The binder covers a mixed surface on a rhodanese-like domain-containing protein from Gammaproteobacteria. A helix and a neighbouring loop of the target offer exposed hydrophobic side chains, and beside them lies a more polar patch of glutamine, serine, glycine and arginine.

Here is the target: MPEGNYAGDLTCQEAWDVLTNDPTAVLVDVRTRIEWQLIGKPDLASVNKEPLYLQWVTMEGINPHFIEELKAQLVEKGVARDAPIIFMCQSGGRSRMSAMQCMEQGYSNCYNLAEGFEGALDEQQHRNSINGWKVAGLPWTQS

We start from a three-helix minibinder of 63 residues: VKFPKLEPTNMEDLRKYLREVLRKLGDLDDYYIDFPDIKEIYRVLFSLIAKYGIEELRKALKQ

Predicted starting complex, target first:
Amino acid sequence: MPEGNYAGDLTCQEAWDVLTNDPTAVLVDVRTRIEWQLIGKPDLASVNKEPLYLQWVTMEGINPHFIEELKAQLVEKGVARDAPIIFMCQSGGRSRMSAMQCMEQGYSNCYNLAEGFEGALDEQQHRNSINGWKVAGLPWTQS
Amino acid sequence: VKFPKLEPTNMEDLRKYLREVLRKLGDLDDYYIDFPDIKEIYRVLFSLIAKYGIEELRKALKQ
Repeated sequence: MPEGNYAGDLTCQEAWDVLTNDPTAVLVDVRTRIEWQLIGKPDLASVNKEPLYLQWVTMEGINPHFIEELKAQLVEKGVARDAPIIFMCQSGGRSRMSAMQCMEQGYSNCYNLAEGFEGALDEQQHRNSINGWKVAGLPWTQS
Repeated sequence: VKFPKLEPTNMEDLRKYLREVLRKLGDLDDYYIDFPDIKEIYRVLFSLIAKYGIEELRKALKQ
């Protein structure tokens, strides 16, 4: 069970269903910029959306401006307080913390995409084999 | 955290090394990584980008 307060964990397919079926829903990718550049990014064009991007950690450590920047992006995009906001990282840890912080700011439906973009490690310590955005067959881009 | 010397001899060795460095980014999701580890991970990634370029690293990750 999560130790903090947030709306819950979603699989990649559940997150895709929310993004597809709820026009107010948004995805927030909280990975590092290097991960966006090297690993790839979710592609939400087919559901007429663009992910929000905000690093949970930077080269200086945990981003001390995370909450201020999150609120600014949510306000700029007109995201309602009760809209589903889905946070995603590599495999669910950073995004769980992000969802909890967003809930503390008065957003009532902040979810953690628990599988993440790359999913869990397999027996050979590889990702993208058990679960995750790419394994789920969801659209993504690498440029 | 410490990483092996950056001298892969072929694309497979580069891919394995890059996967290991990126796997250490997953440690950021474990809530136990301290600040020095974050800097070292970034240092290695910047070094790889400087040596090989972003496109070559992307190719290595695709196989």

Every structure and binding outcome here comes from computation, not measurement. At each step, a script makes one or more swaps in the baseline, the best binder so far.

## Step 1: Tyr42Phe

Tyr42Phe, in the binder's second helix, is predicted to boost binding and enters the baseline. Either ring rests against the target's Thr32, Ile34, Thr58 and Met59, so the contacts alone don't explain the gain. Perhaps this largely nonpolar site prefers a ring with no hydroxyl to bury.

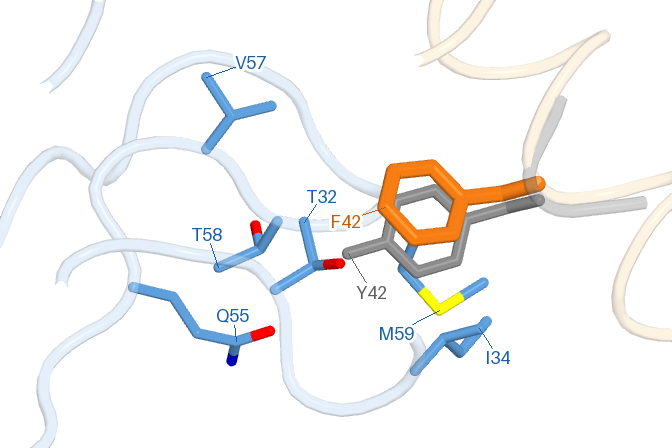
Tyr42Phe beside target Thr32, Ile34, Thr58 and Met59, with the old side chain gray, the new one orange and target residues blue. Throughout, dashed lines are the polar contacts of just the one model drawn; the description keeps to bonds found in a majority of the models.

## Step 2: Tyr31Pro

Tyr31Pro also boosts predicted binding, and we keep it. In the baseline, this loop tyrosine has no lasting partner, whereas proline meets target Met1, Pro2 and Met97. Binder Ile49 also picks up target Ile34. Proline plausibly suits these nonpolar neighbours while stiffening the loop.

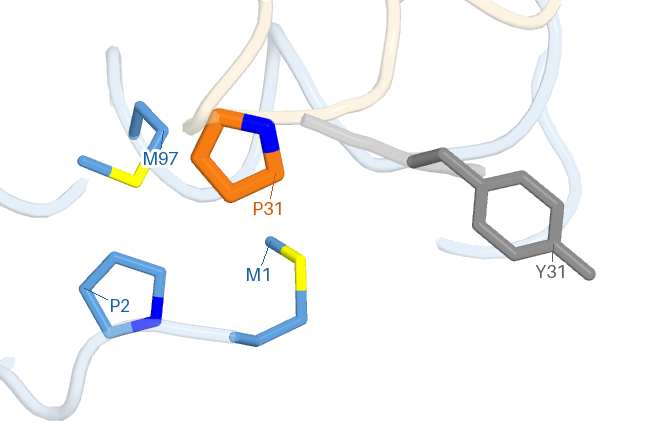
Tyr31Pro near target Met1, Pro2 and Met97, with the old binder overlaid on the new pose.

## Step 3: Leu28Lys

Leu28Lys is predicted to diminish binding, so leucine stays. From the binder's loop, leucine leans on target Arg94, while lysine only grazes target Ser91 and Ala114. Binder Asp29 also loses its hydrogen bonds to that serine. A positive charge near the arginine may unsettle the loop.

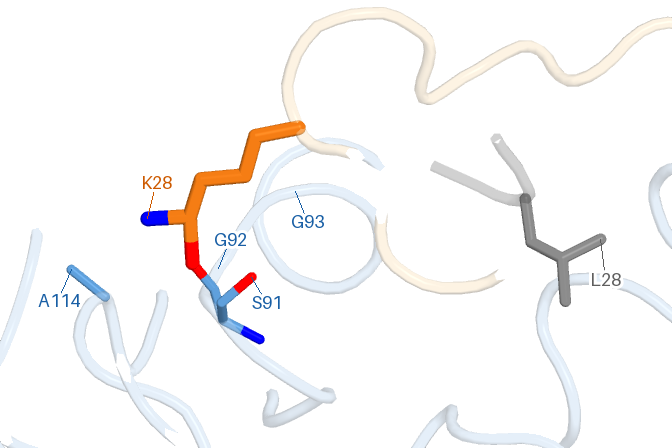
Leu28Lys near target Ser91, Gly92, Gly93 and Ala114, with the old binder overlaid on the new pose.

## Step 4: Gly26His

With Gly26His, predicted binding diminishes sharply, and the baseline stands. This glycine in the first helix just brushes target Gln90 and Arg127. Histidine adds a hydrogen bond to target Ser91, but accommodating its ring may cost more than the bond returns.

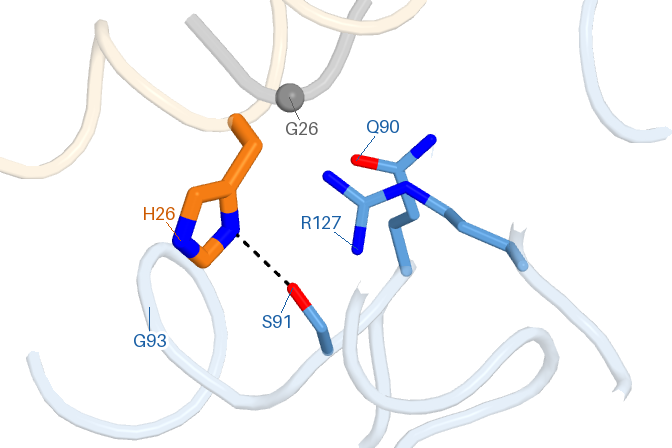
Gly26His among target Gln90, Ser91, Gly93 and Arg127.

## Step 5: Gly26Ala

Gly26Ala is likewise predicted to diminish binding greatly, and we drop it. Alanine's backbone forms a hydrogen bond to target Gln90, which doesn't explain a loss. Since a methyl group and a ring both hurt, the position probably needs glycine's tiny size or backbone freedom.

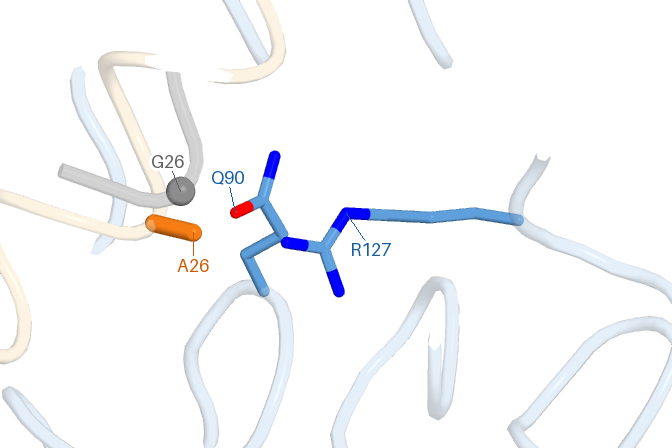
Gly26Ala beside target Gln90 and Arg127.

## Step 6: Tyr32Asp

Tyr32Asp diminishes modelled binding and is set aside. The loop tyrosine lies against target Pro2, but aspartate finds no stable partner, and binder Ile38 loses target Gly61. Aromatic rings pack well on proline, a role a short, charged side chain is unlikely to fill.

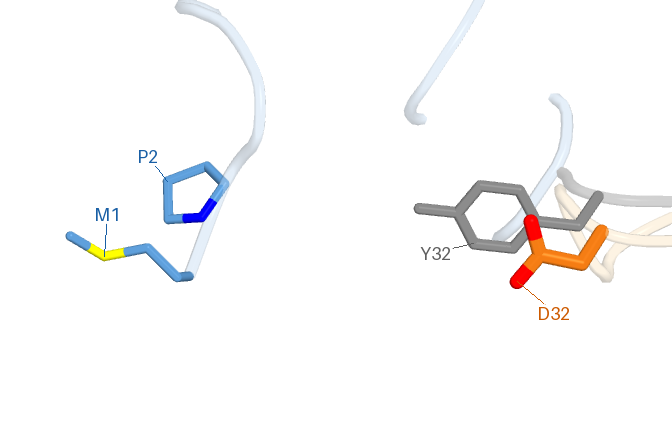
Tyr32Asp beside target Met1 and Pro2.

## Step 7: Pro31Ala

Pro31Ala is expected to diminish binding, so proline remains. Alanine holds none of proline's contacts with target Met1, Pro2 and Met97. Being nonpolar is apparently not enough here, which points to the ring's shape or rigidity.

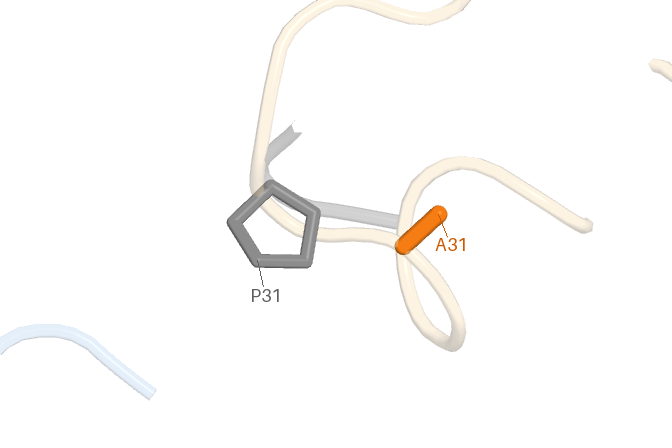
Pro31Ala, with the old binder overlaid on the new pose and no target residue near enough to draw.

## Step 8: Phe42Thr

Predicted binding diminishes with Phe42Thr, and we keep phenylalanine. Its ring spans target Thr32, Ile34, Val57, Thr58 and Met59, while threonine reaches only the methionine. Binder Phe46 also loses target Ile34. The smaller side chain seems to leave this site underfilled.

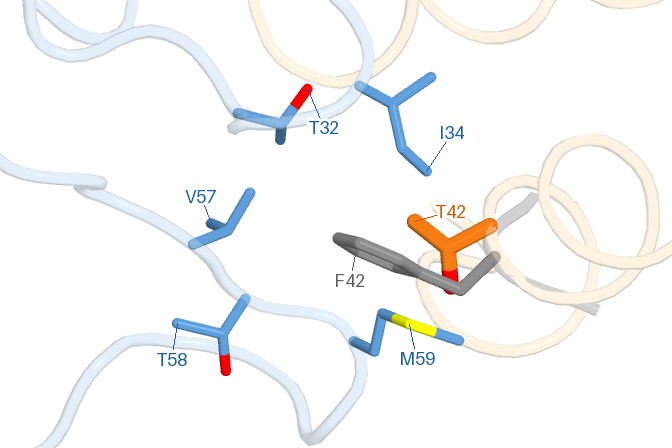
Phe42Thr against target Thr32, Ile34, Val57, Thr58 and Met59.

## Step 9: Pro31Glu

Pro31Glu is predicted to diminish binding and goes no further. Like alanine, glutamate gives up target Met1, Pro2 and Met97. Its charge may be unwelcome there, but the simpler reading of both swaps is that the loop misses proline.

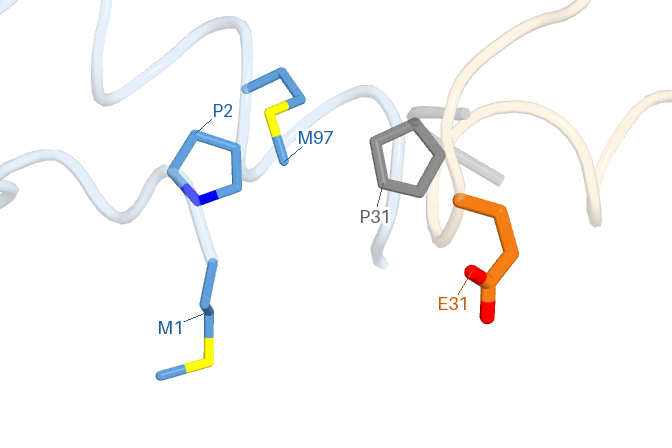
Pro31Glu near target Met1, Pro2 and Met97.

## Step 10: Leu28Pro+Asp29Glu+Leu57Phe

Leu28Pro+Asp29Glu+Leu57Phe greatly diminishes predicted binding, and none of it is kept. In the baseline, Leu28 touches target Arg94 and Leu57 touches target Leu38. Binder Asp29 forms a salt bridge with that arginine and hydrogen bonds to the backbone of target Ser91, Gly92 and Gly93. The variant cannot be placed reliably, so its contacts are unknown, and we can't blame any one swap.

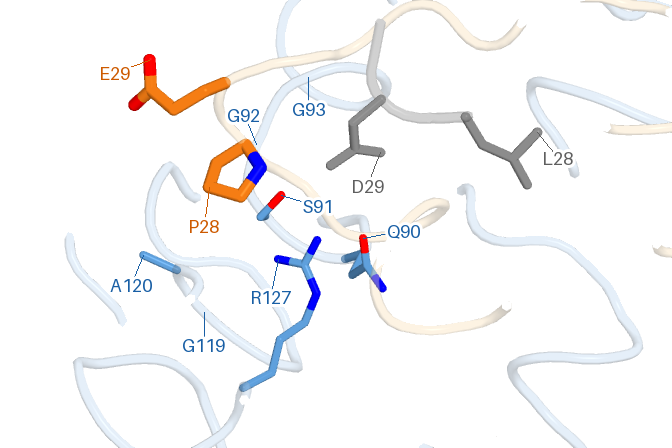
Asp29Glu and Leu28Pro near target Gln90, Ser91, Gly92 and Gly93, with the variant overlaid on the earlier pose.

## Step 11: Leu57Tyr

Leu57Tyr, in the third helix, is predicted to diminish binding steeply, so leucine stays. Both side chains contact target Leu38. Binder Arg58 gains a hydrogen bond to the backbone of target Ser143, while binder Arg23 loses target Leu121. These shifts hardly explain so large a drop, though the bulkier, more polar tyrosine may disturb how the helix sits.

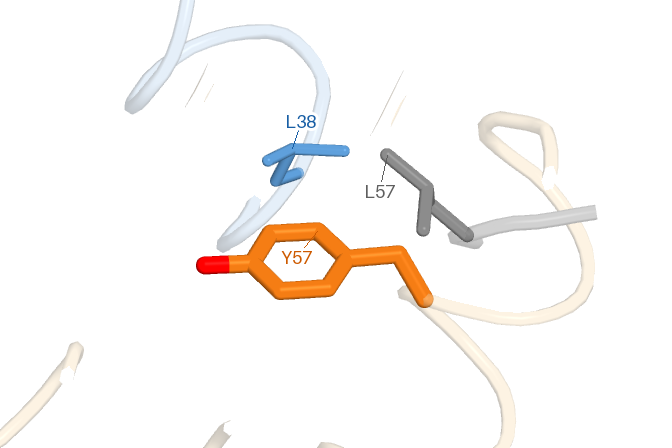
Leu57Tyr beside target Leu38.

## Step 12: Phe42Asn

Phe42Asn diminishes computed binding and is discarded. As with threonine, the ring's broad contact shrinks to target Met59 alone, and binder Asp29 loses its hydrogen bond to target Gly93. Both results suggest this site needs hydrophobic bulk.

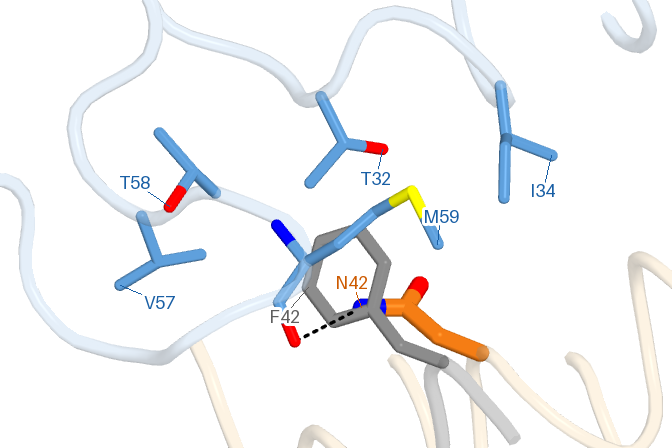
Phe42Asn against target Thr32, Ile34, Val57, Thr58 and Met59.

## Step 13: Leu45Phe

Leu45Phe leaves predicted binding essentially unchanged, and the baseline keeps leucine. From the second helix, phenylalanine retains target Ile34 and adds target Leu38, but binder Ile49 loses its own hold on that isoleucine. The larger ring may simply trade one contact for another.

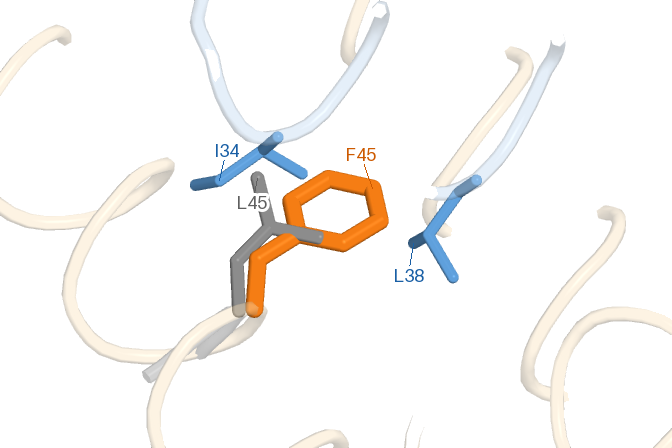
Leu45Phe beside target Ile34 and Leu38.

## Step 14: Phe42Asn+Ile54Val+Arg58Tyr

Phe42Asn+Ile54Val+Arg58Tyr is predicted to diminish binding severely, and the baseline holds. Asparagine hydrogen-bonds to the backbone of target Thr58 but gives up most of the ring's packing. Valine scarcely reaches target Gln37 and Leu38, where isoleucine rests. Tyrosine lies against both and against target Gln142, but lacks arginine's hydrogen bond to the Gln37 backbone. Phe42Asn alone costs less, so the third-helix swaps probably add to the loss.

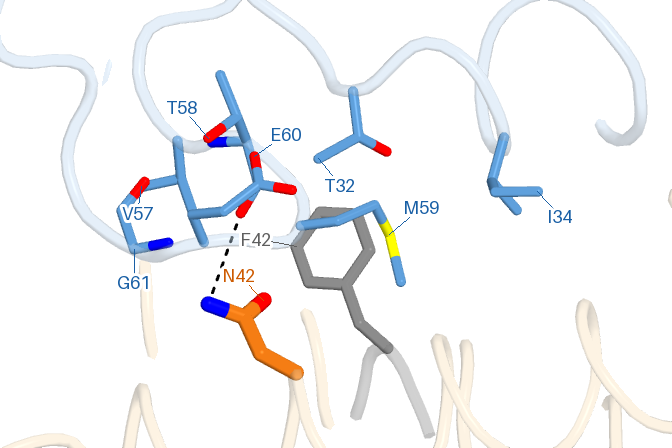
Phe42Asn amid target Thr32, Ile34 and Val57 through Gly61.

## Step 15: Leu25Ile+Asp29Tyr+Glu55Lys

Leu25Ile+Asp29Tyr+Glu55Lys is predicted to boost binding, and all three swaps join the baseline. Tyrosine trades aspartate's salt bridge and hydrogen bonds for packing against target Met1, Gly93, Arg94 and Met97, plus a hydrogen bond from its backbone to target Trp56. Nearby, binder Asp30, Pro31 and Phe35 gain target Pro2, Trp56 and Ile62 respectively, although some other contacts lapse.

Binder Leu25 rests on target Glu35, whereas isoleucine only skims it and target Thr32, Val57 and Arg94. Binder position 55 has no regular partner either way. The rearranged loop is a tempting explanation, but no swap is isolated.

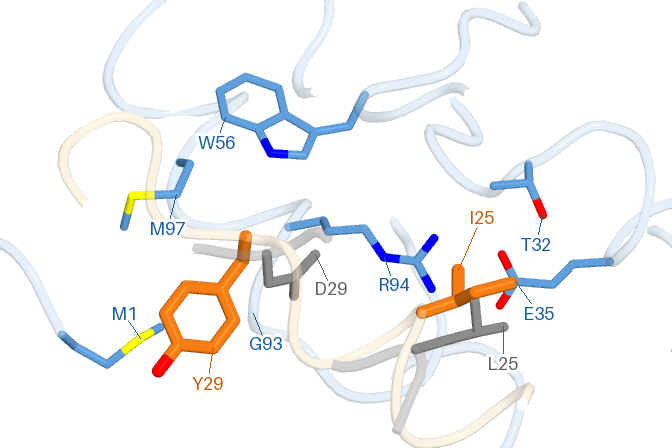
Asp29Tyr and Leu25Ile near target Glu35, Trp56, Arg94 and Met97, with the old binder overlaid on the new pose.

## Step 16: Ile25Ala+Ile33Val+Phe35Leu

With Ile25Ala+Ile33Val+Phe35Leu, modelled binding diminishes sharply, so we keep none of them. Alanine loses isoleucine's light contacts, and binder position 33 has no steady partner before or after. Leucine gives up phenylalanine's contact with target Ile62 and merely brushes target Glu60 and Gly61. Binder Tyr29 also loses target Met1, Trp56 and Met97, suggesting the loop shifts.

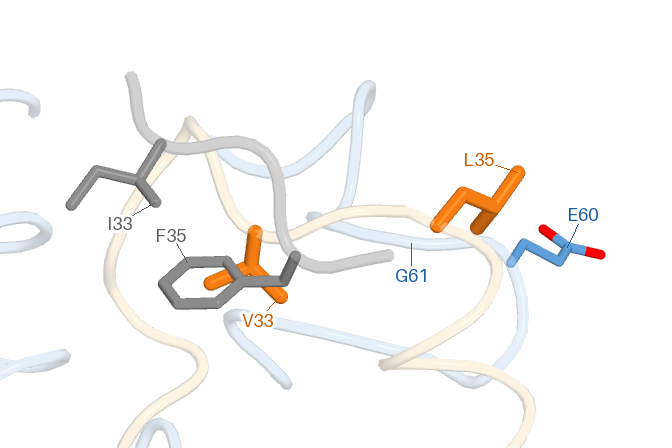
Phe35Leu and Ile33Val with target Glu60 and Gly61, the old binder overlaid on the new pose.

## Step 17: Ile25Ala

Ile25Ala alone is predicted to diminish binding greatly, so isoleucine stays. Alanine keeps only a glancing touch on target Arg94, and binder Pro31, Ile38 and Lys39 lose target Trp56, Val57 and Met59 respectively. Isoleucine's bulk may brace the surrounding interface, and its removal could account for much of the previous result.

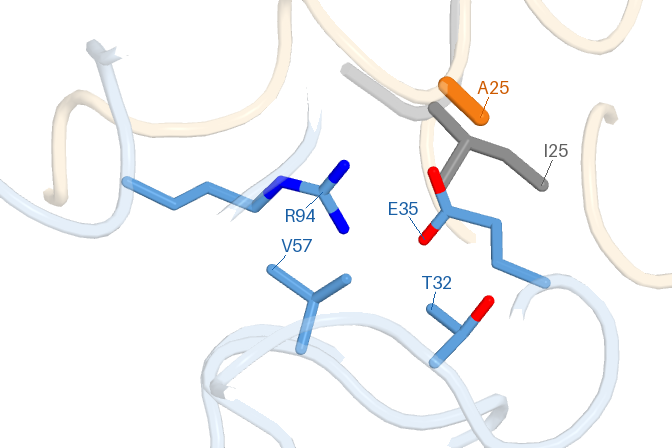
Ile25Ala near target Thr32, Glu35, Val57 and Arg94.

## What this target wants

The best design comes from step 15. It carries Leu25Ile+Asp29Tyr+Tyr31Pro+Tyr42Phe+Glu55Lys and is predicted to bind far better than the start, with a confidently modelled interface.

Here is its sequence: VKFPKLEPTNMEDLRKYLREVLRKIGDLYDPYIDFPDIKEIFRVLFSLIAKYGIKELRKALKQ

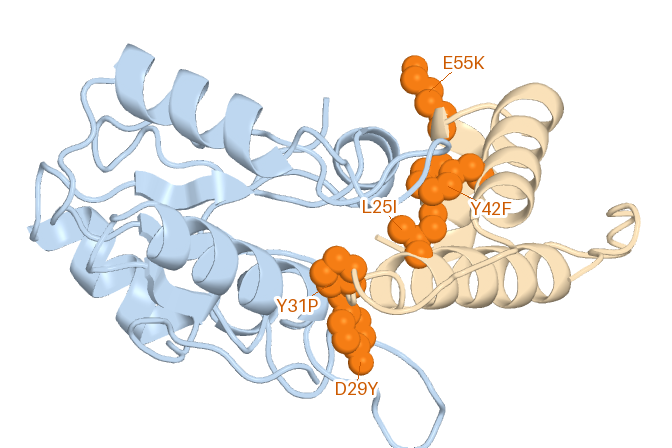
The final complex, with the target pale blue, the binder pale orange and side chains that differ from the start as orange spheres.

The predictions favor a hydrophobic face centred on binder Phe42, covering target Thr32 and Val57 through Met59. Phenylalanine does better there than tyrosine or the small polar residues tried. Binder Leu45, Phe46 and Ile49 cover target Ile34, while binder Ile54 and Leu57 cover target Leu38. Binder Arg19 and Arg58 add hydrogen bonds to target His126 and Gln37, though neither is tested alone.

In and around the binder's loop, the predictions favor glycine at 26, leucine over lysine at 28, proline at 31 and tyrosine over aspartate at 32. They also favor hydrophobic bulk at 25, even with little direct contact. Tyrosine at 29 is supported only as part of a combination.

They argue against adding a side chain at 26, shrinking 25 or 42, putting tyrosine at 57, or placing charge where the loop makes nonpolar contacts.